# A nanobody against a phage helix-turn-helix protein

A glutamate, set among lysine and arginine side chains on a helix, marked the binding site. The target was a helix-turn-helix DNA binding domain protein from unclassified Caudoviricetes, possibly just one domain of it.

Target: MSTAPELSYDEIAALVGVSADTIRTYQKRAVANRRAGAPRPTDLPEPRRRVGQSPLWDGDEISEWIKARENRALAAREASA

Starting nanobody: QVQLVESGGGLVQAGGSLRLSCAASGFTGGFSWTHWYRQAPGKEREWVAAISGILGRTHYADSVKGRFTISRDNAKNTVYLQMNSLKPEDTAVYYCNVLIYDLDDDYYDYWGQGTQVTVSA

This is the structural model for those sequences.
Amino acid sequence: MSTAPELSYDEIAALVGVSADTIRTYQKRAVANRRAGAPRPTDLPEPRRRVGQSPLWDGDEISEWIKARENRALAAREASA
Amino acid sequence: QVQLVESGGGLVQAGGSLRLSCAASGFTGGFSWTHWYRQAPGKEREWVAAISGILGRTHYADSVKGRFTISRDNAKNTVYLQMNSLKPEDTAVYYCNVLIYDLDDDYYDYWGQGTQVTVSA
């Protein structure tokens, strides 16, 4: 069980330096990929829970997601060289 | 559109220090890595160090570990390369490179013009 803080859309967006709408787009894609049976390591993880209609994510899972996205960017650099 | 401006190069005696800066403009955030490369006359370009844009994870070439430190200041959109204990072998043009990875798994590769570092014996 993670003891990390829970994060909202706005908190994830601030952490990554993008808009909350961008994070919503990441979630839509992650949901679609899971429904298609093709989840990716770069997909936003499932929210841990909701408060009303507002999803909250586990902070450790978001950190792992950021790392996966950073790793993808590093790998793309090597492919383009 | 991202533009990169390197600064901080110059002439320094062996054992000295320099700090290079790579200031980015037009940067919109997201997932990125900033790299420093260097190229000495007659040699192939060589990777030196890297830092990730969000988590600040750092990597170094073996030839510079313990002597060079890469860091960033997000408020200024600037990445630094602190170079200590400089050797004549560190003489090169140093290039800043930013790779940005977007929503659609596309990447964008930006390079600065380079800054000359010369280390005299």

All structures and binding outcomes here were computer predictions, not measurements. Numbering ran sequentially along each chain, without an antibody scheme. Each round mutated the current lead, initially the starting nanobody, and was compared with it.

## Round 1: Tyr107Glu

The verdict on Tyr107Glu was a predicted loss. This CDR3 tyrosine had rested against target Ser80, whereas glutamate found no steady partner. Extra negative charge may have been unwelcome in an already acidic loop. Tyrosine stayed.

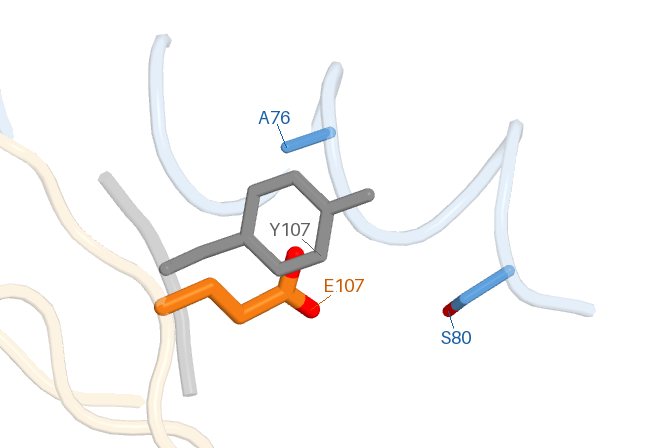
Tyr107Glu near target Ala76 and Ser80, with the old side chain gray, the new one orange and target residues blue. Throughout, dashed lines are the polar contacts of just the one model drawn; the text follows the consensus of the predictions, so the two can differ.

## Round 2: Tyr101Leu

With Tyr101Leu, the binder was predicted to grip better. In CDR3, leucine still touched target Arg72 and Ala73 but gave up tyrosine's Arg72 hydrogen bond and Ala76 contact. Binder Leu99 now reached both alanines, suggesting that the smaller neighbor let the loop settle. This became the current lead.

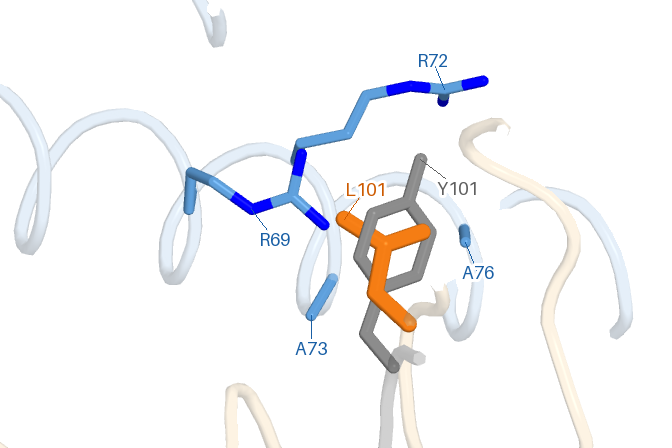
Tyr101Leu with target Arg69, Arg72, Ala73 and Ala76.

## Round 3: Phe31Leu

Relative to the current lead, Phe31Leu was predicted to bind far worse. The CDR1 ring had nestled among target Val16, Tyr26, Trp65, Ile66 and Arg69. The variant could not be placed reliably, perhaps because leucine underfilled this largely hydrophobic pocket. It was dropped.

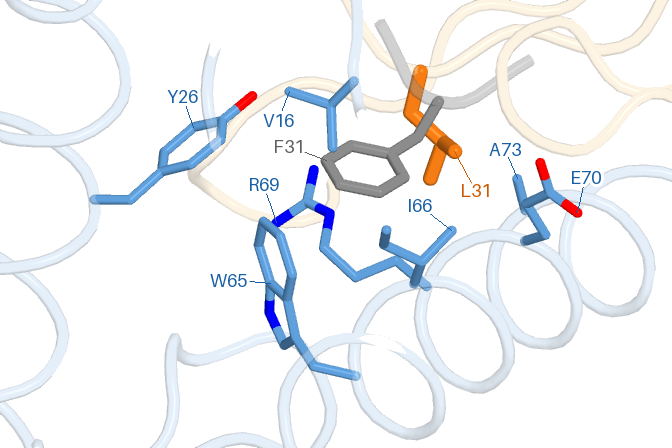
Phe31Leu among target Val16, Tyr26, Trp65, Ile66 and Arg69.

## Round 4: Gly29Phe and Tyr107Leu

Gly29Phe with Tyr107Leu seemed not to matter for predicted binding. CDR1 Gly29 had grazed target residues 16 to 18, and phenylalanine made no lasting contact. Position 107 traded target Ala76 and Ser80 for Ala73, while binder Gly30 lost its backbone hydrogen bond to target Val16. Neither mutation was kept.

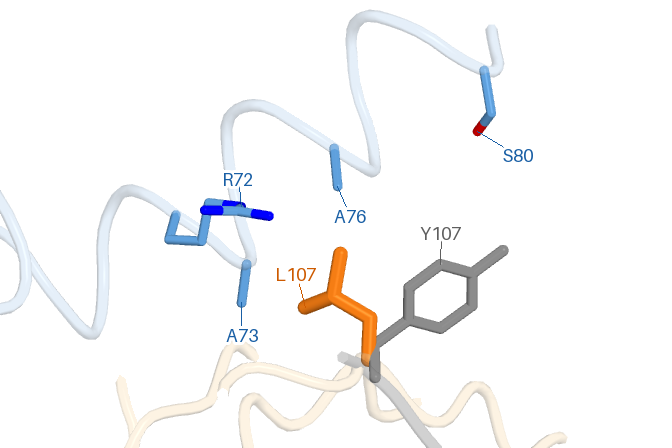
Tyr107Leu with target Arg72, Ala73, Ala76 and Ser80.

## Round 5: Leu55Ile and Asp104Ser

Under Leu55Ile and Asp104Ser, predicted affinity fell sharply. CDR2 Leu55 had lain against target Ile66, Lys67 and Glu70, and CDR3 Asp104 had formed a salt bridge with target Arg29. No dependable binding arrangement emerged. Altered branching, lost charge or both could have been responsible, and both mutations were discarded.

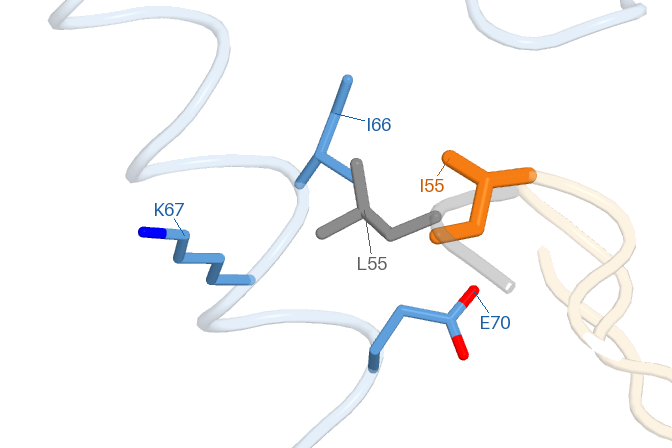
Leu55Ile beside target Ile66, Lys67 and Glu70.

## Round 6: Leu101Ile

The computed verdict on Leu101Ile was neutral. Isoleucine touched target Arg72 and Ala73 just as leucine had, suggesting that either aliphatic shape suited this spot. Leucine was retained.

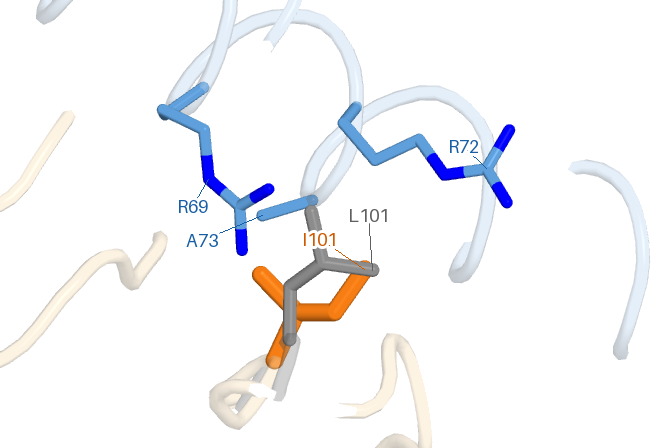
Leu101Ile with target Arg69, Arg72 and Ala73.

## Round 7: Leu55Phe

With Leu55Phe, the modelled grip was far weaker. Phenylalanine kept target Ile66, Lys67 and the backbone hydrogen bond to Glu70, but exchanged packing against Glu70 for Ser63. The position may have needed leucine's particular shape, although this modest shift hardly explained so large a drop. Leucine stayed.

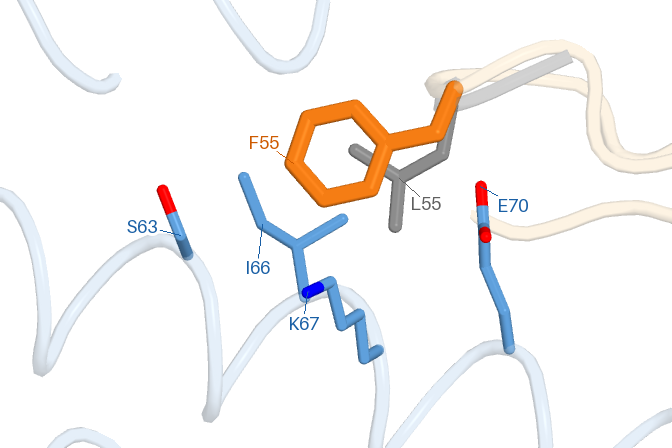
Leu55Phe against target Ser63, Ile66, Lys67 and Glu70.

## Round 8: Leu99Phe and Leu103Ile

Compared with the current lead, Leu99Phe with Leu103Ile was expected to bind better. Both sat in CDR3. Phe99 covered target Ala73, Ala76 and Arg77, as leucine had. Ile103 kept target Thr25 and Tyr26, adding packing and a backbone hydrogen bond with Arg29. Binder Leu101 also reached target Ala76. The loop may have seated more snugly, though neither mutation could be credited alone. The pair became the current lead.

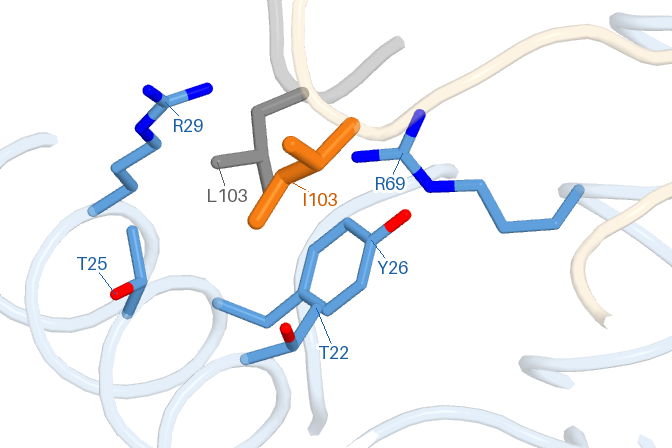
Leu103Ile with target Thr22, Thr25, Tyr26 and Arg29.

## Round 9: Phe31Glu and Asn97Trp

Phe31Glu with Asn97Trp seemed to hurt predicted binding badly. The variant had no trustworthy placement. Glutamate would have brought charge into the hydrophobic pocket, while bulky tryptophan replaced a CDR3 asparagine that had hydrogen bonded to target Arg77. Either could have done the damage, and neither was kept.

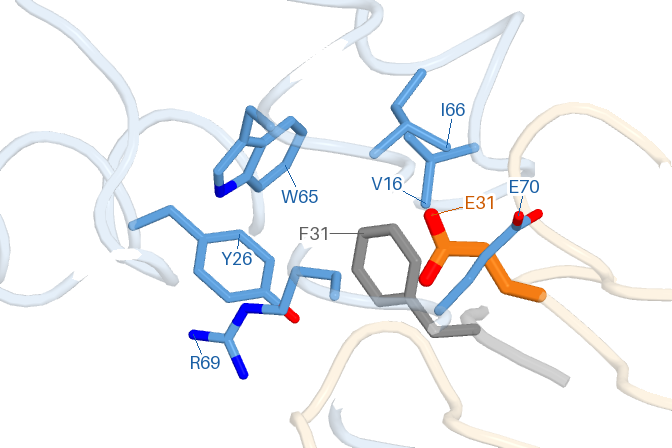
Phe31Glu, overlaid on the earlier design's pose, among target Val16, Tyr26, Trp65 and Ile66.

## Round 10: Gly53Arg

Under Gly53Arg, predicted affinity held steady. This CDR2 glycine had only skimmed target Glu70. Arginine brushed Glu70 and Val16 without forming a salt bridge, so its charge apparently added little. Glycine remained.

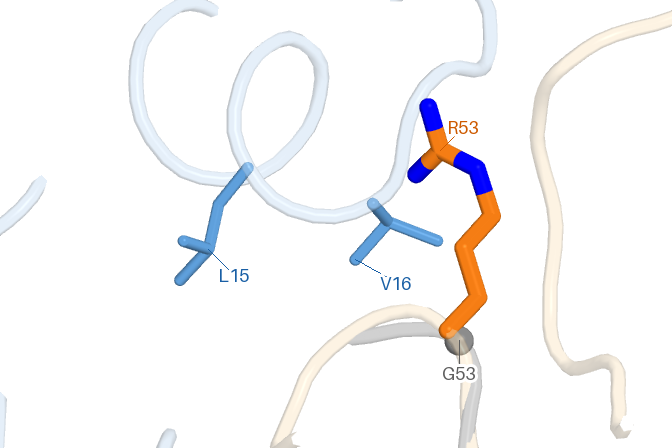
Gly53Arg near target Leu15 and Val16.

## Round 11: Asp109Arg

Asp109Arg came out as a predicted loss. The CDR3 aspartate had been in faint contact with target Arg77. Arginine hydrogen bonded to target Ser80 but brought positive charge close to Arg77, and repulsion probably outweighed the new bonds. It was rejected.

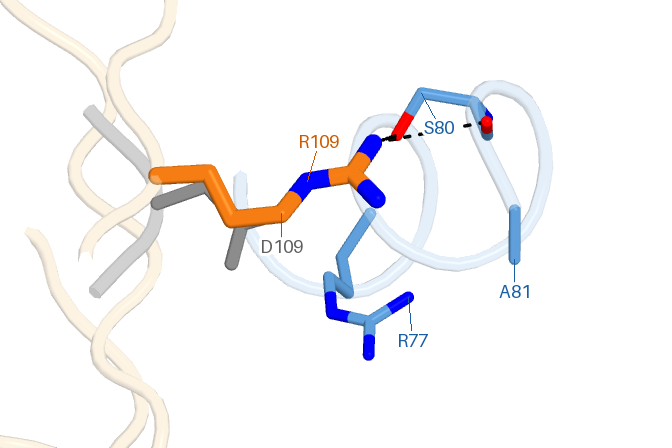
Asp109Arg with target Arg77, Ser80 and Ala81.

## Round 12: Ser52Gly

With Ser52Gly, the binder was predicted to hold the target less well. The CDR2 serine had pressed against target Glu70 and hydrogen bonded to it, whereas glycine hardly reached it. Losing a hydroxyl partner for the carboxylate was the likely cost. Serine stayed.

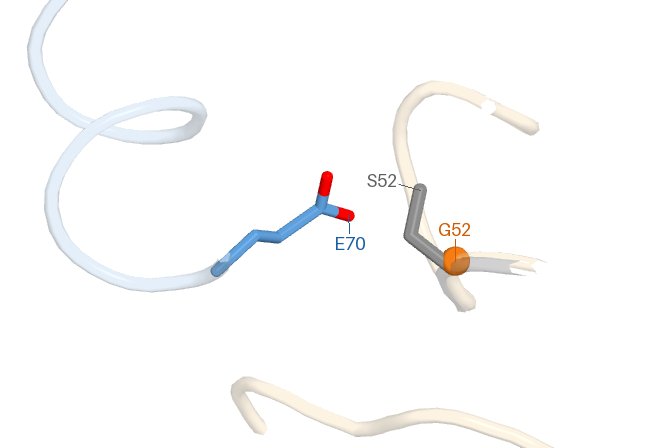
Ser52Gly beside target Glu70.

## Round 13: Phe99Leu and Tyr107Ser

Against the current lead, Phe99Leu with Tyr107Ser was expected to bind about equally. Leu99 preserved contact with target Ala73, Ala76 and Arg77, while Ser107 left Ser80 and only grazed Ala76. Neither ring appeared essential, though opposing effects could have cancelled. The lead was unchanged.

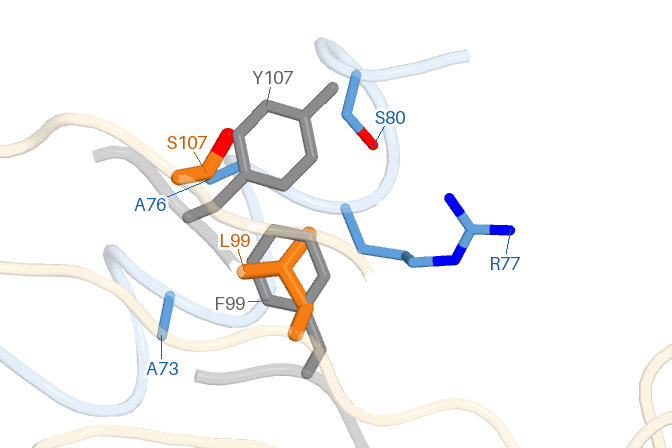
Phe99Leu and Tyr107Ser along target Ala73, Ala76, Arg77 and Ser80.

## Round 14: Gly30Asp and Ile54Leu

Gly30Asp with Ile54Leu appeared to harm modelled binding severely. In CDR1, Asp30 lost glycine's backbone hydrogen bond to target Val16 and merely brushed Val16, Val18 and Tyr26. In CDR2, Leu54 retained isoleucine's contacts with target Val16, Ile66 and Glu70. Charge beside a hydrophobic patch was a plausible cause, but was not tested alone. Both were dropped.

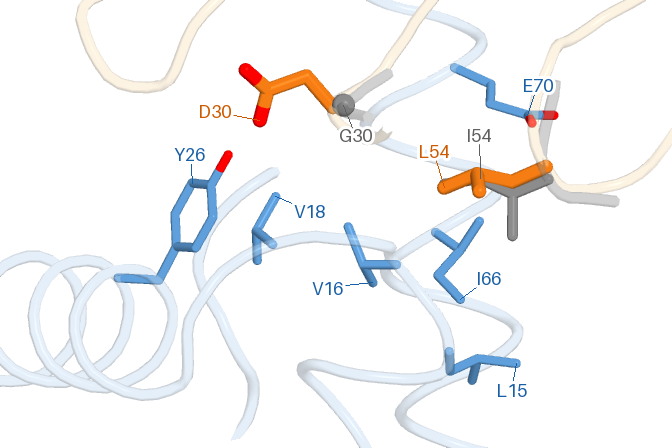
Gly30Asp and Ile54Leu near target Val16, Val18, Tyr26 and Ile66.

## Round 15: Phe31Ile and Leu101Val

Under Phe31Ile and Leu101Val, computed affinity went down. Ile31 touched only target Arg69 and Glu70, leaving the pocket's hydrophobic walls. Val101 kept target Ala73 but lost Arg72 and Ala76. Both smaller side chains seemed to lack reach, and neither was adopted.

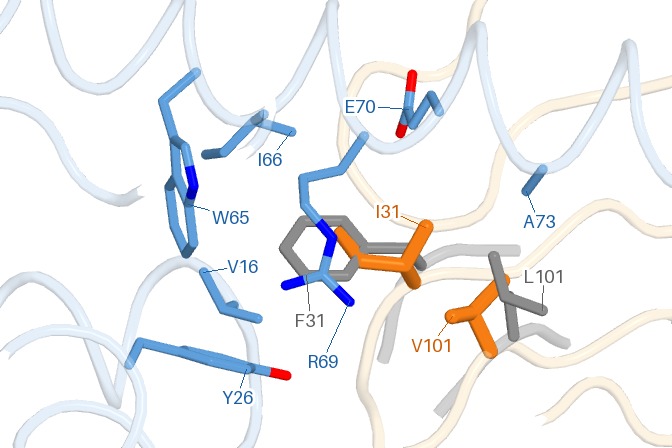
Phe31Ile and Leu101Val with target Tyr26, Trp65, Arg69, Glu70 and Ala73.

## Round 16: Trp33Phe and Arg57Asp

The predicted verdict on Trp33Phe with Arg57Asp was a loss. In CDR1, Phe33 kept target Glu70 and Leu74 but lost Ala73 and tryptophan's hydrogen bond to the Glu70 backbone. In CDR2, Arg57 had paired with target Glu70 and hydrogen bonded to Asn71. Aspartate paired with target Lys67 instead, placing like charge near Glu70. Both mutations plausibly weakened the hold on that glutamate, and both were discarded.

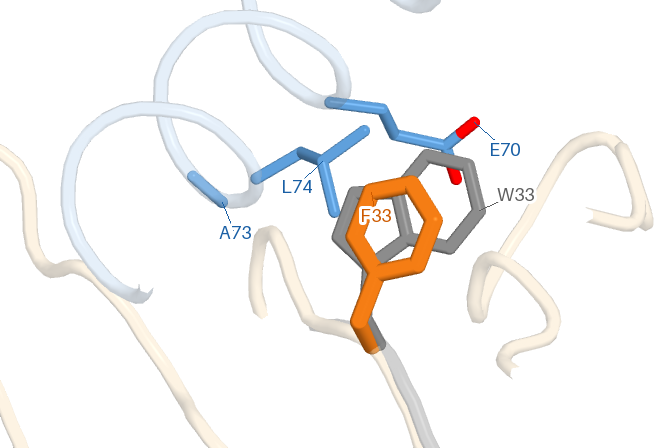
Trp33Phe against target Glu70, Ala73 and Leu74.

## Round 17: Gly30Val and Ile54Thr

With Gly30Val and Ile54Thr, the predicted grip weakened. Val30 leaned on target Val18 and Tyr26 but lost the backbone bond to Val16. Thr54 kept target Ile66 and Glu70 but also let go of Val16, so the combined retreat from that residue may have been the cost. Neither was kept.

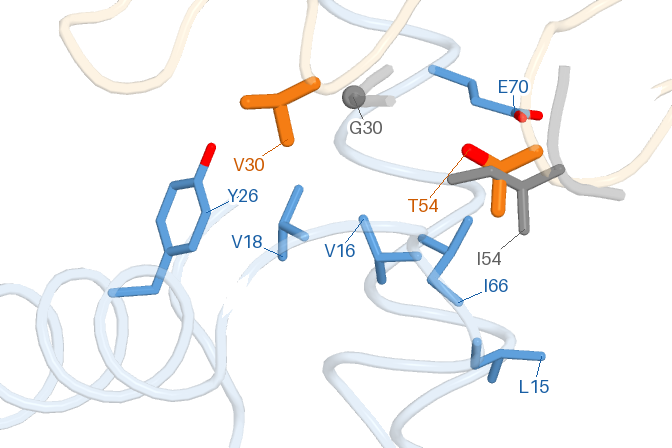
Gly30Val and Ile54Thr near target Val16, Val18, Tyr26 and Ile66.

## The resulting design

The best design came from round 8 and carried Leu99Phe, Tyr101Leu and Leu103Ile. It was predicted to bind far better than the starting nanobody, with a confidently modelled interface.

Final nanobody: QVQLVESGGGLVQAGGSLRLSCAASGFTGGFSWTHWYRQAPGKEREWVAAISGILGRTHYADSVKGRFTISRDNAKNTVYLQMNSLKPEDTAVYYCNVFILDIDDDYYDYWGQGTQVTVSA

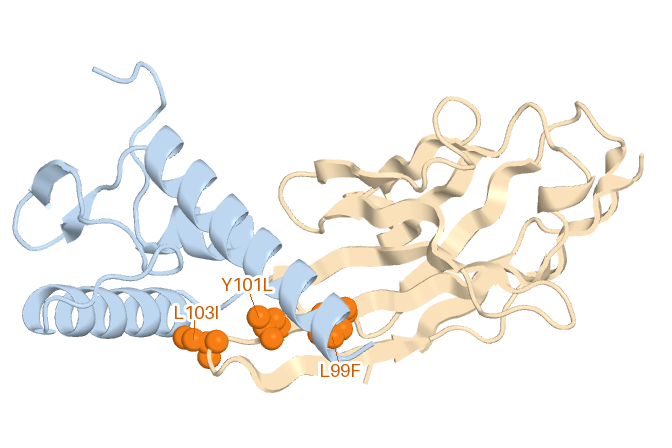
The final complex, with the target pale blue, the binder pale orange and side chains differing from the start as orange spheres.

## What the target wanted

The predictions favored an aromatic anchor, Phe31, in the pocket lined by target Val16, Tyr26, Trp65 and Ile66. Beside it they favored binder Gly30, Ile54 and Leu55, though the first two were only changed together. Around target Glu70, the preferred partners were the binder's Ser52 hydroxyl and, on paired evidence, the Trp33 indole and Arg57 positive charge.

In CDR3, the predictions favored leucine or isoleucine at 101 and hydrophobic residues at 99 and 103, with Ile103 reaching target Tyr26 and Arg29. Binder Asp104 and Asp105 supplied salt bridges to target arginines, though their individual value was not established. Positions 29, 53 and 107 looked more tolerant.

The changes to avoid, by these predictions, were smaller or charged residues at 31, phenylalanine at 55, glycine at 52, glutamate at 107 and positive charge at 109, beside target Arg77.